The starting design is a helical minibinder of 68 residues, modelled against a Cupin type-2 domain-containing protein from Pontiella.

Target sequence: MDIYNVENGETVFDQDGCVGTRLYEAAGCEYVHLAIAPGGGIPEHALPLAVSFYVLEGRGRCTVSGAECEVSAGEMVECPPNEPRGWRNESAETLQVLVIKRAANRAGHELR

Starting binder: QSAEERHDEALRRYLSDEQAAEVMRIAQTSLSSREAEEAFEEFLRKYGGEVSAEAAEAARKIVQIFMQ

Co-folded model of the target and the binder:
């Protein structure tokens, strides 16, 4: 049994008060922990993968496909492939988000 | 202006048109942050003598945004 956490993961993003740590990857999936400091965030961007964002702690403003909503601990946002997405933490506490990236089911790529 | 157009424009402040197009291709086609990182290191090997350390850092940051 292997245990994956921020301390044994690889930092894959460190910008604008946001630190991303890869926890695990396998079978066309990648799991990243985001820690977003107060005032920090990630600009809008798009990716050809479906992405789930599950808030572990705190709250933040999530933008998906032009729609914007505050998302808090225990809530999940689904982002379709190729739709712009971004985050901003306007709170006084660190926002922690589990990011789950999944290959599209049959988008012409072979899952491995 | 779309998010992709903003990132492309930012890249072109530091890179040639050919280089910026390749960086955007890496960002838009990679299926994991590991794959993107590997492809970006290959980009640096190909263009290394033409890309300053500052330009490489700026481009890497944009690729990393797309993987989130």

Binder helix 1 lies against the target loop around E44, and helix 3 meets target strand residues V12, R22, E25 and E30. Helix 4 and the final residue reach target F13, Q15, I42, H45 and L47. All structures and outcomes here come from computation, not experiment. Every replacement is in the binder, and each variant is compared with the parent sequence, the best design so far.

Problem: What do E4N in helix 1 and S32T in a loop do together?

Solution: The variant ranks better and becomes the parent sequence. E4 had no steady contact, whereas N4 touches target A46 and hydrogen-bonds to its backbone. T32 rests against target E30, which serine only grazed. Either replacement could be responsible.

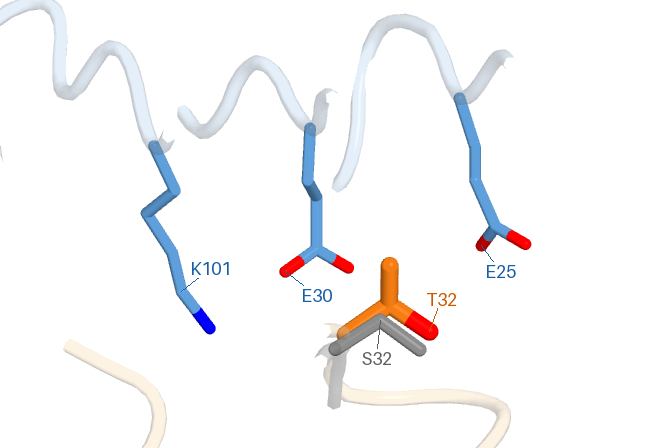
S32T near target E25, E30 and K101, with the old side chain gray, the new one orange and target residues blue. Here and below, any dashes link polar atoms that lie close in one sampled model; the discussion ignores those that don't recur across predictions.

Problem: What happens with Q68I at the binder's C-terminus?

Solution: Predicted affinity is much higher, and I68 is carried forward. Isoleucine keeps glutamine's contacts with target F13 and I42 and adds L34. This greasy patch probably suits a hydrocarbon better than a polar amide. Binder Q64 also gains contacts with target V12 and D14.

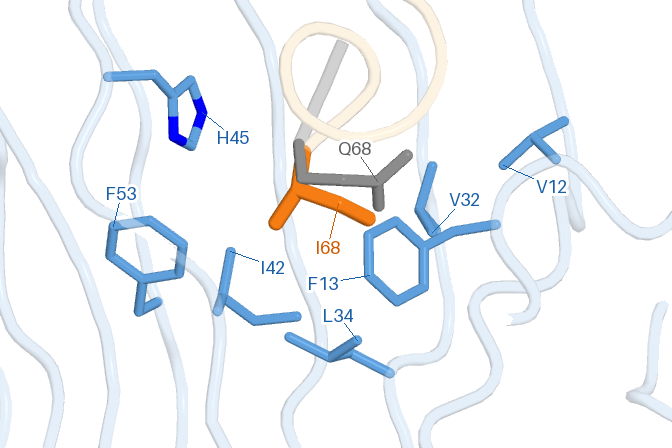
Q68I among target F13, L34 and I42.

Problem: How does F66I in helix 4 fare?

Solution: It underperforms in silico and is dropped. Phenylalanine lies against target H45 and L47, which isoleucine hardly reaches. Hydrophobicity alone seems insufficient here, and the ring's shape probably matters.

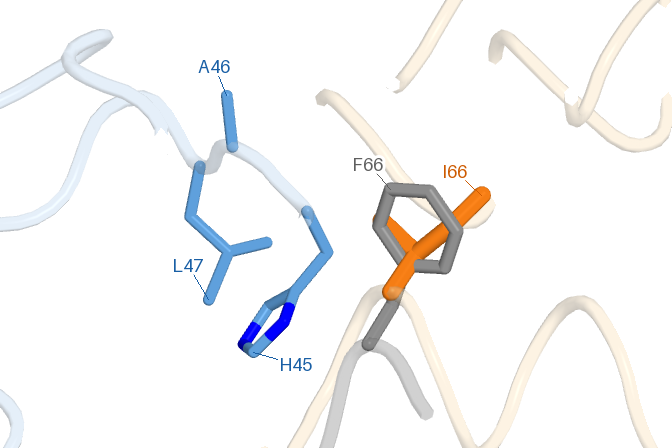
F66I beside target H45, A46 and L47.

Problem: What follows from A3L and H7E, both in helix 1?

Solution: The pair ranks far worse, so the parent sequence stays. L3 extends alanine's contact with target E44 to H45 and P84, but E7 loses histidine's hydrogen bond to the E44 backbone. Glutamate cannot normally donate that bond, though the bulkier leucine may share the blame.

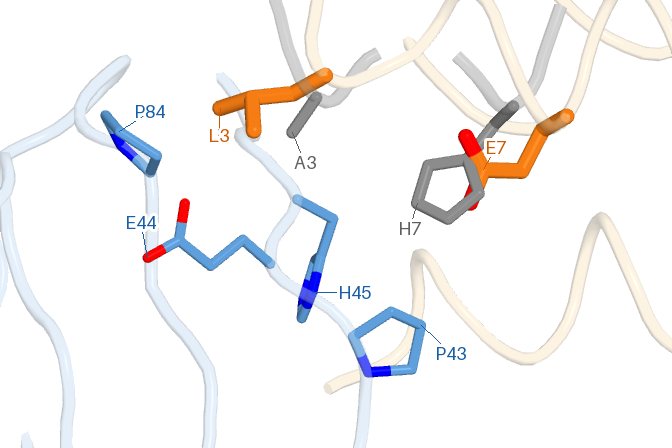
A3L and H7E near target P43, E44, H45 and P84.

Problem: Where does S33N in helix 3 lead?

Solution: It is predicted to diminish binding and is set aside. Serine touches target V12 and hydrogen-bonds to R22 and E30. Asparagine stays against E30 and keeps the backbone bond to it, but loses the other interactions. A small hydroxyl appears to fit this polar network better.

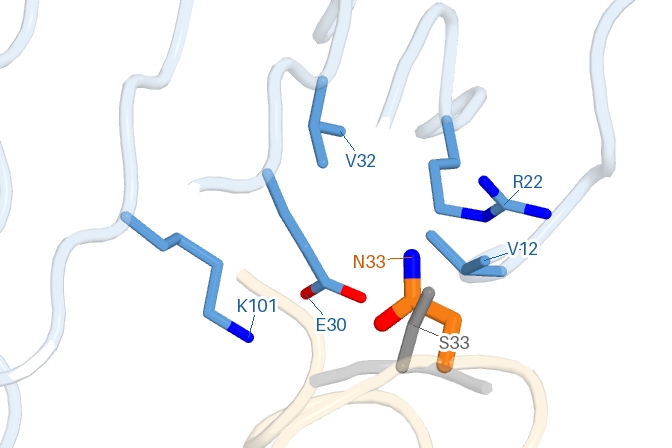
S33N with target V12, R22 and E30.

Problem: What comes of A27R in helix 2 with K61A in helix 4?

Solution: Predicted affinity falls sharply, and neither is kept. Position 27, formerly scarcely in contact, now bonds to the backbone of target A46, while binder N4 loses its hold there. Arginine may be displacing it. A61 retains the backbone bond to target Q15 but lacks lysine's packing against it.

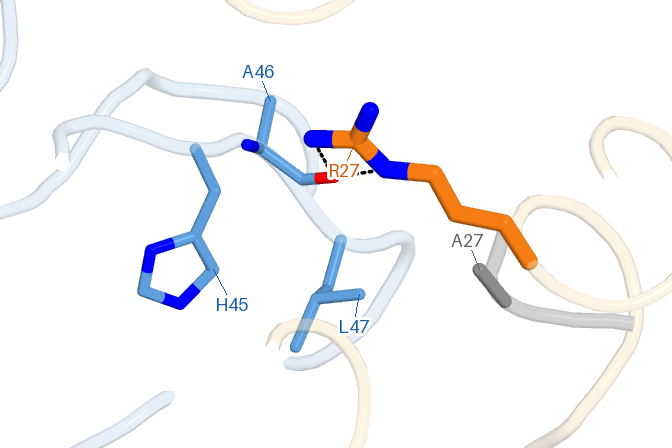
A27R near target H45, A46 and L47.

Problem: How do I65T and I68Y perform near the binder's C-terminus?

Solution: They underperform badly in silico and are discarded. T65 preserves isoleucine's contacts with target P43 and H45, although it is more polar. Y68 keeps target F13 and L34 but trades I42 for V32. Tyrosine may be too large for this patch, but its effect is not isolated.

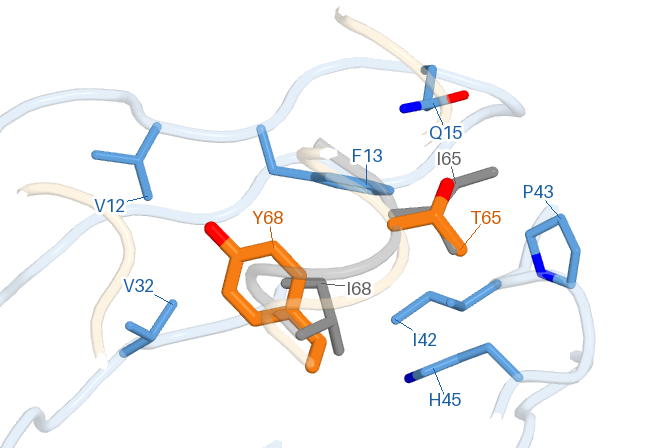
I65T and I68Y with target F13, V32, I42, P43 and H45.

Problem: What results from E37Q in helix 3 and Q64P in helix 4?

Solution: This variant ranks much worse and goes no further. Q37 turns a salt bridge with target R22 into a hydrogen bond. P64 retains target F13 but loses V12 and the hydrogen bonds to D14 and Q15. Proline also disrupts helices, making it the likelier cause.

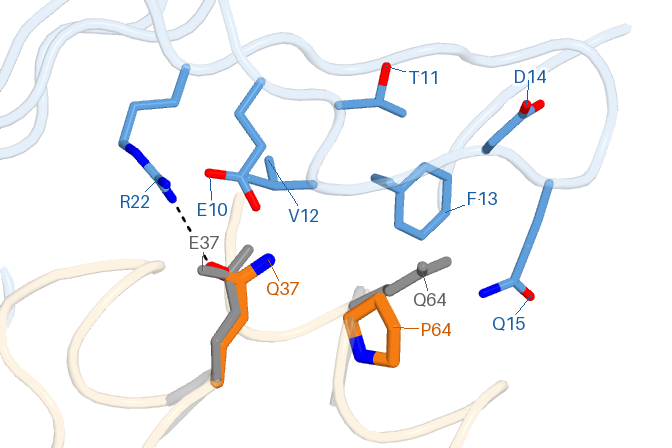
E37Q and Q64P near target V12, F13, D14, Q15 and R22.

Problem: What about Q28K in helix 2 with E37N?

Solution: Predicted affinity is essentially unchanged, and the parent sequence stands. Position 28 remains at the fringe, near target P48. N37 gives up the salt bridge to target R22 but also removes a negative charge near target E10, so the two effects may cancel.

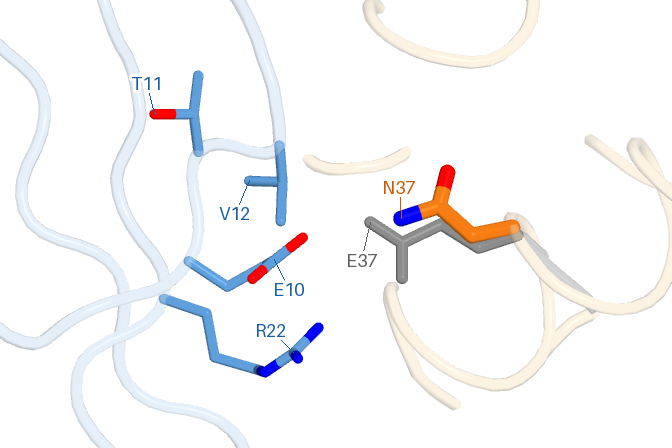
E37N near target E10, V12 and R22.

Problem: What is the effect of L31F in a loop and I65V in helix 4?

Solution: The combination ranks worse and is not retained. L31 touches target L49, while F31 also spreads over G28, C29, K101, R102, A103 and R106. V65 keeps target P43 and H45 and adds F13. Binder Q64 loses its bond to target D14, but the contacts offer no clear explanation.

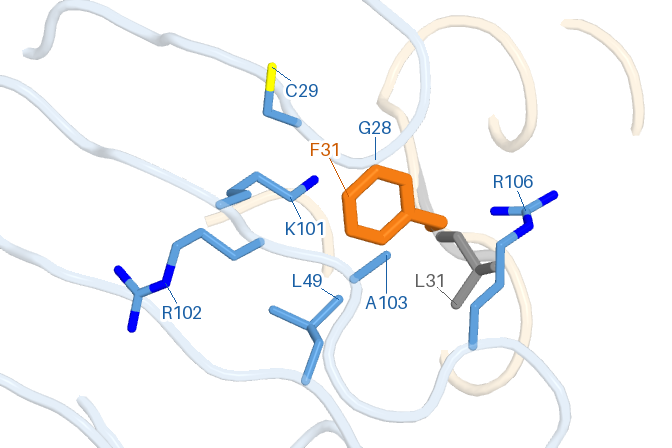
L31F among target C29, L49, K101, A103 and R106.

Problem: How does Q28E fare alongside E37I?

Solution: The variant outperforms in silico and is the new parent sequence. E28, like glutamine, only brushes target L47 and P48. I37 sits lightly by target T11, V12 and R22, without the salt bridge or the charge near E10. Relieved repulsion could help, but E37N removed that charge too, so the cause remains uncertain.

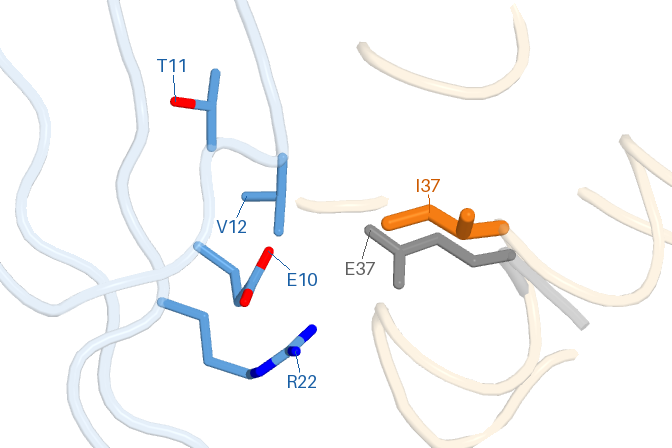
E37I near target E10, T11, V12 and R22.

Problem: What happens when H7Q accompanies F66R?

Solution: Predicted affinity is far lower, and both are dropped. Q7 loses the bond to the backbone of target E44, and binder A3 and N4 lose their contacts too. R66 keeps target L47 but leaves H45. Both replacements plausibly loosen the hold on the same target loop.

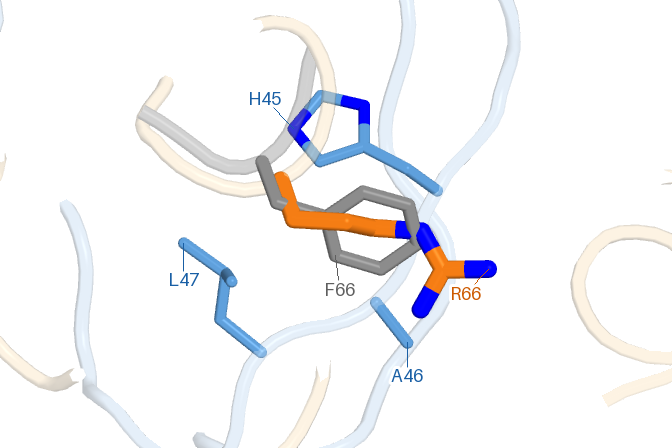
F66R beside target H45, A46 and L47.

Problem: What do the tyrosines of H7Y and K61Y bring?

Solution: They are predicted to diminish binding greatly, so the parent sequence remains. Y7 keeps the bond to target E44 and adds packing on E44 and H45. Y61 exchanges the backbone bond to target Q15 for a hydrogen bond to D16 and reaches F13. Binder Q64, however, loses its hydrogen bonds, perhaps crowded by the new ring.

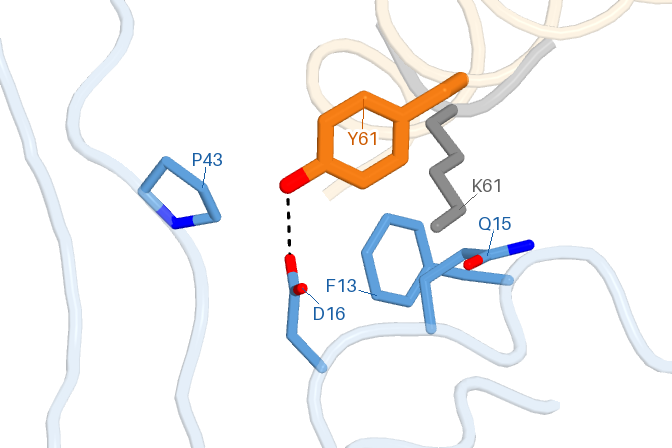
K61Y with target F13, Q15 and D16.

Problem: How do T32N and F66W compare with the parent sequence?

Solution: They rank far worse and are left behind. Position 32 only skims target E25 and E30, before and after. W66 keeps target H45 and L47 and adds a backbone bond to K101, but binder I68 loses target I42. The larger ring may shift the binder's end, although T32N could contribute.

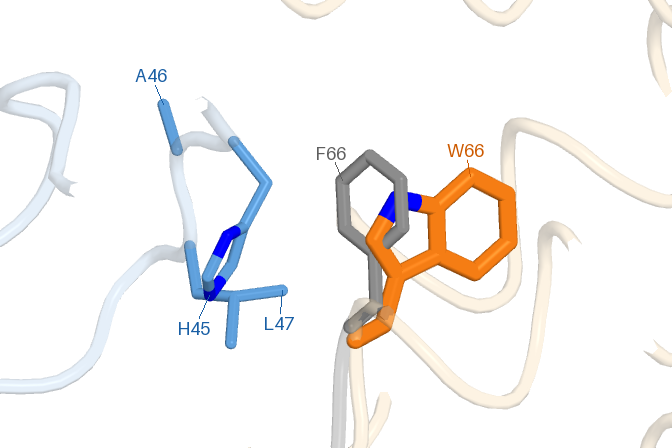
F66W beside target H45, A46 and L47.

Problem: What follows from N4E with Q64D?

Solution: The pair strongly underperforms in silico and is not adopted. E4 still bonds to the backbone of target A46 but no longer packs there. D64 keeps only target F13, losing V12, D14 and Q15. Aspartate is shorter than glutamine and lacks its hydrogen-bond donor, which may explain those losses.

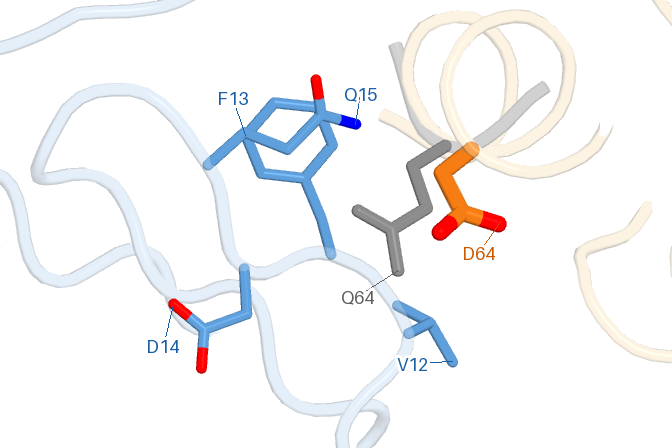
Q64D near target V12, F13, D14 and Q15.

Problem: What is the outcome of R6N in helix 1 with S33E?

Solution: Predicted affinity drops steeply, and the parent sequence is kept. N6 loses arginine's marginal contact with target E44. E33 forms a salt bridge with target R22, but gives up serine's side-chain bond to E30 and brings negative charge near E10. As with S33N, the hydroxyl is probably missed.

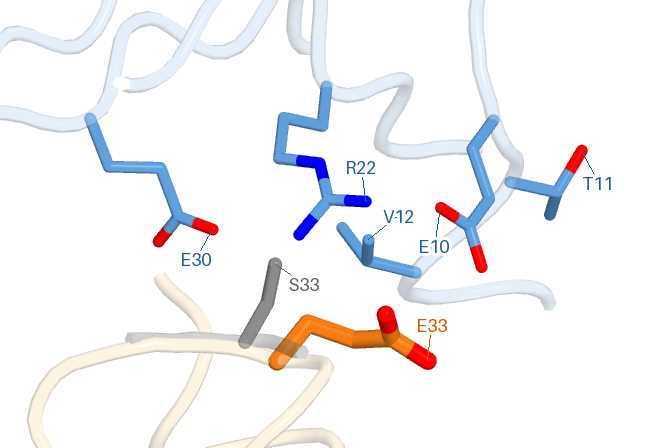
S33E with target E10, V12, R22 and E30.

The best design carries E4N, Q28E, S32T, E37I and Q68I, and ranks far better than the start.

Final binder: QSANERHDEALRRYLSDEQAAEVMRIAETSLTSREAIEAFEEFLRKYGGEVSAEAAEAARKIVQIFMI

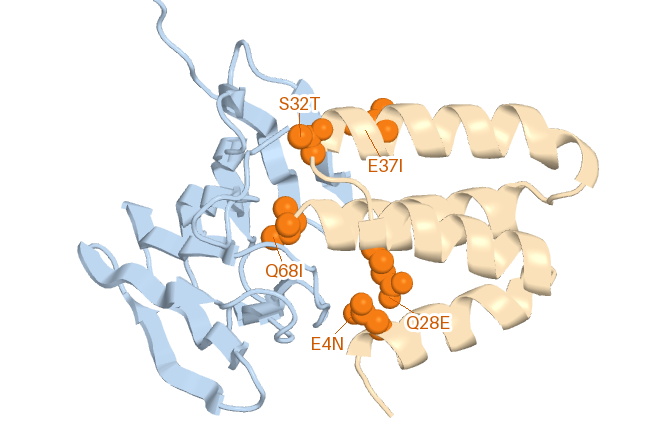
The final complex, with the target pale blue, the binder pale orange and side chains that differ from the start as orange spheres.

The predictions favor a branched hydrophobic residue at binder position 68, against target F13, L34 and I42. They also favor phenylalanine at 66 against target H45 and L47, and serine at 33 bonding to target R22 and E30. Variants with paired replacements give weaker support for binder Q64 and K61 by target Q15, I65 by target P43 and H45, and N4 and H7 bonding to the target loop's backbone.

The salt bridge from binder position 37 appears dispensable. The models argue against proline or aspartate at 64, larger polar residues at 33, and added bulk that gains contacts while neighbouring binder residues lose theirs.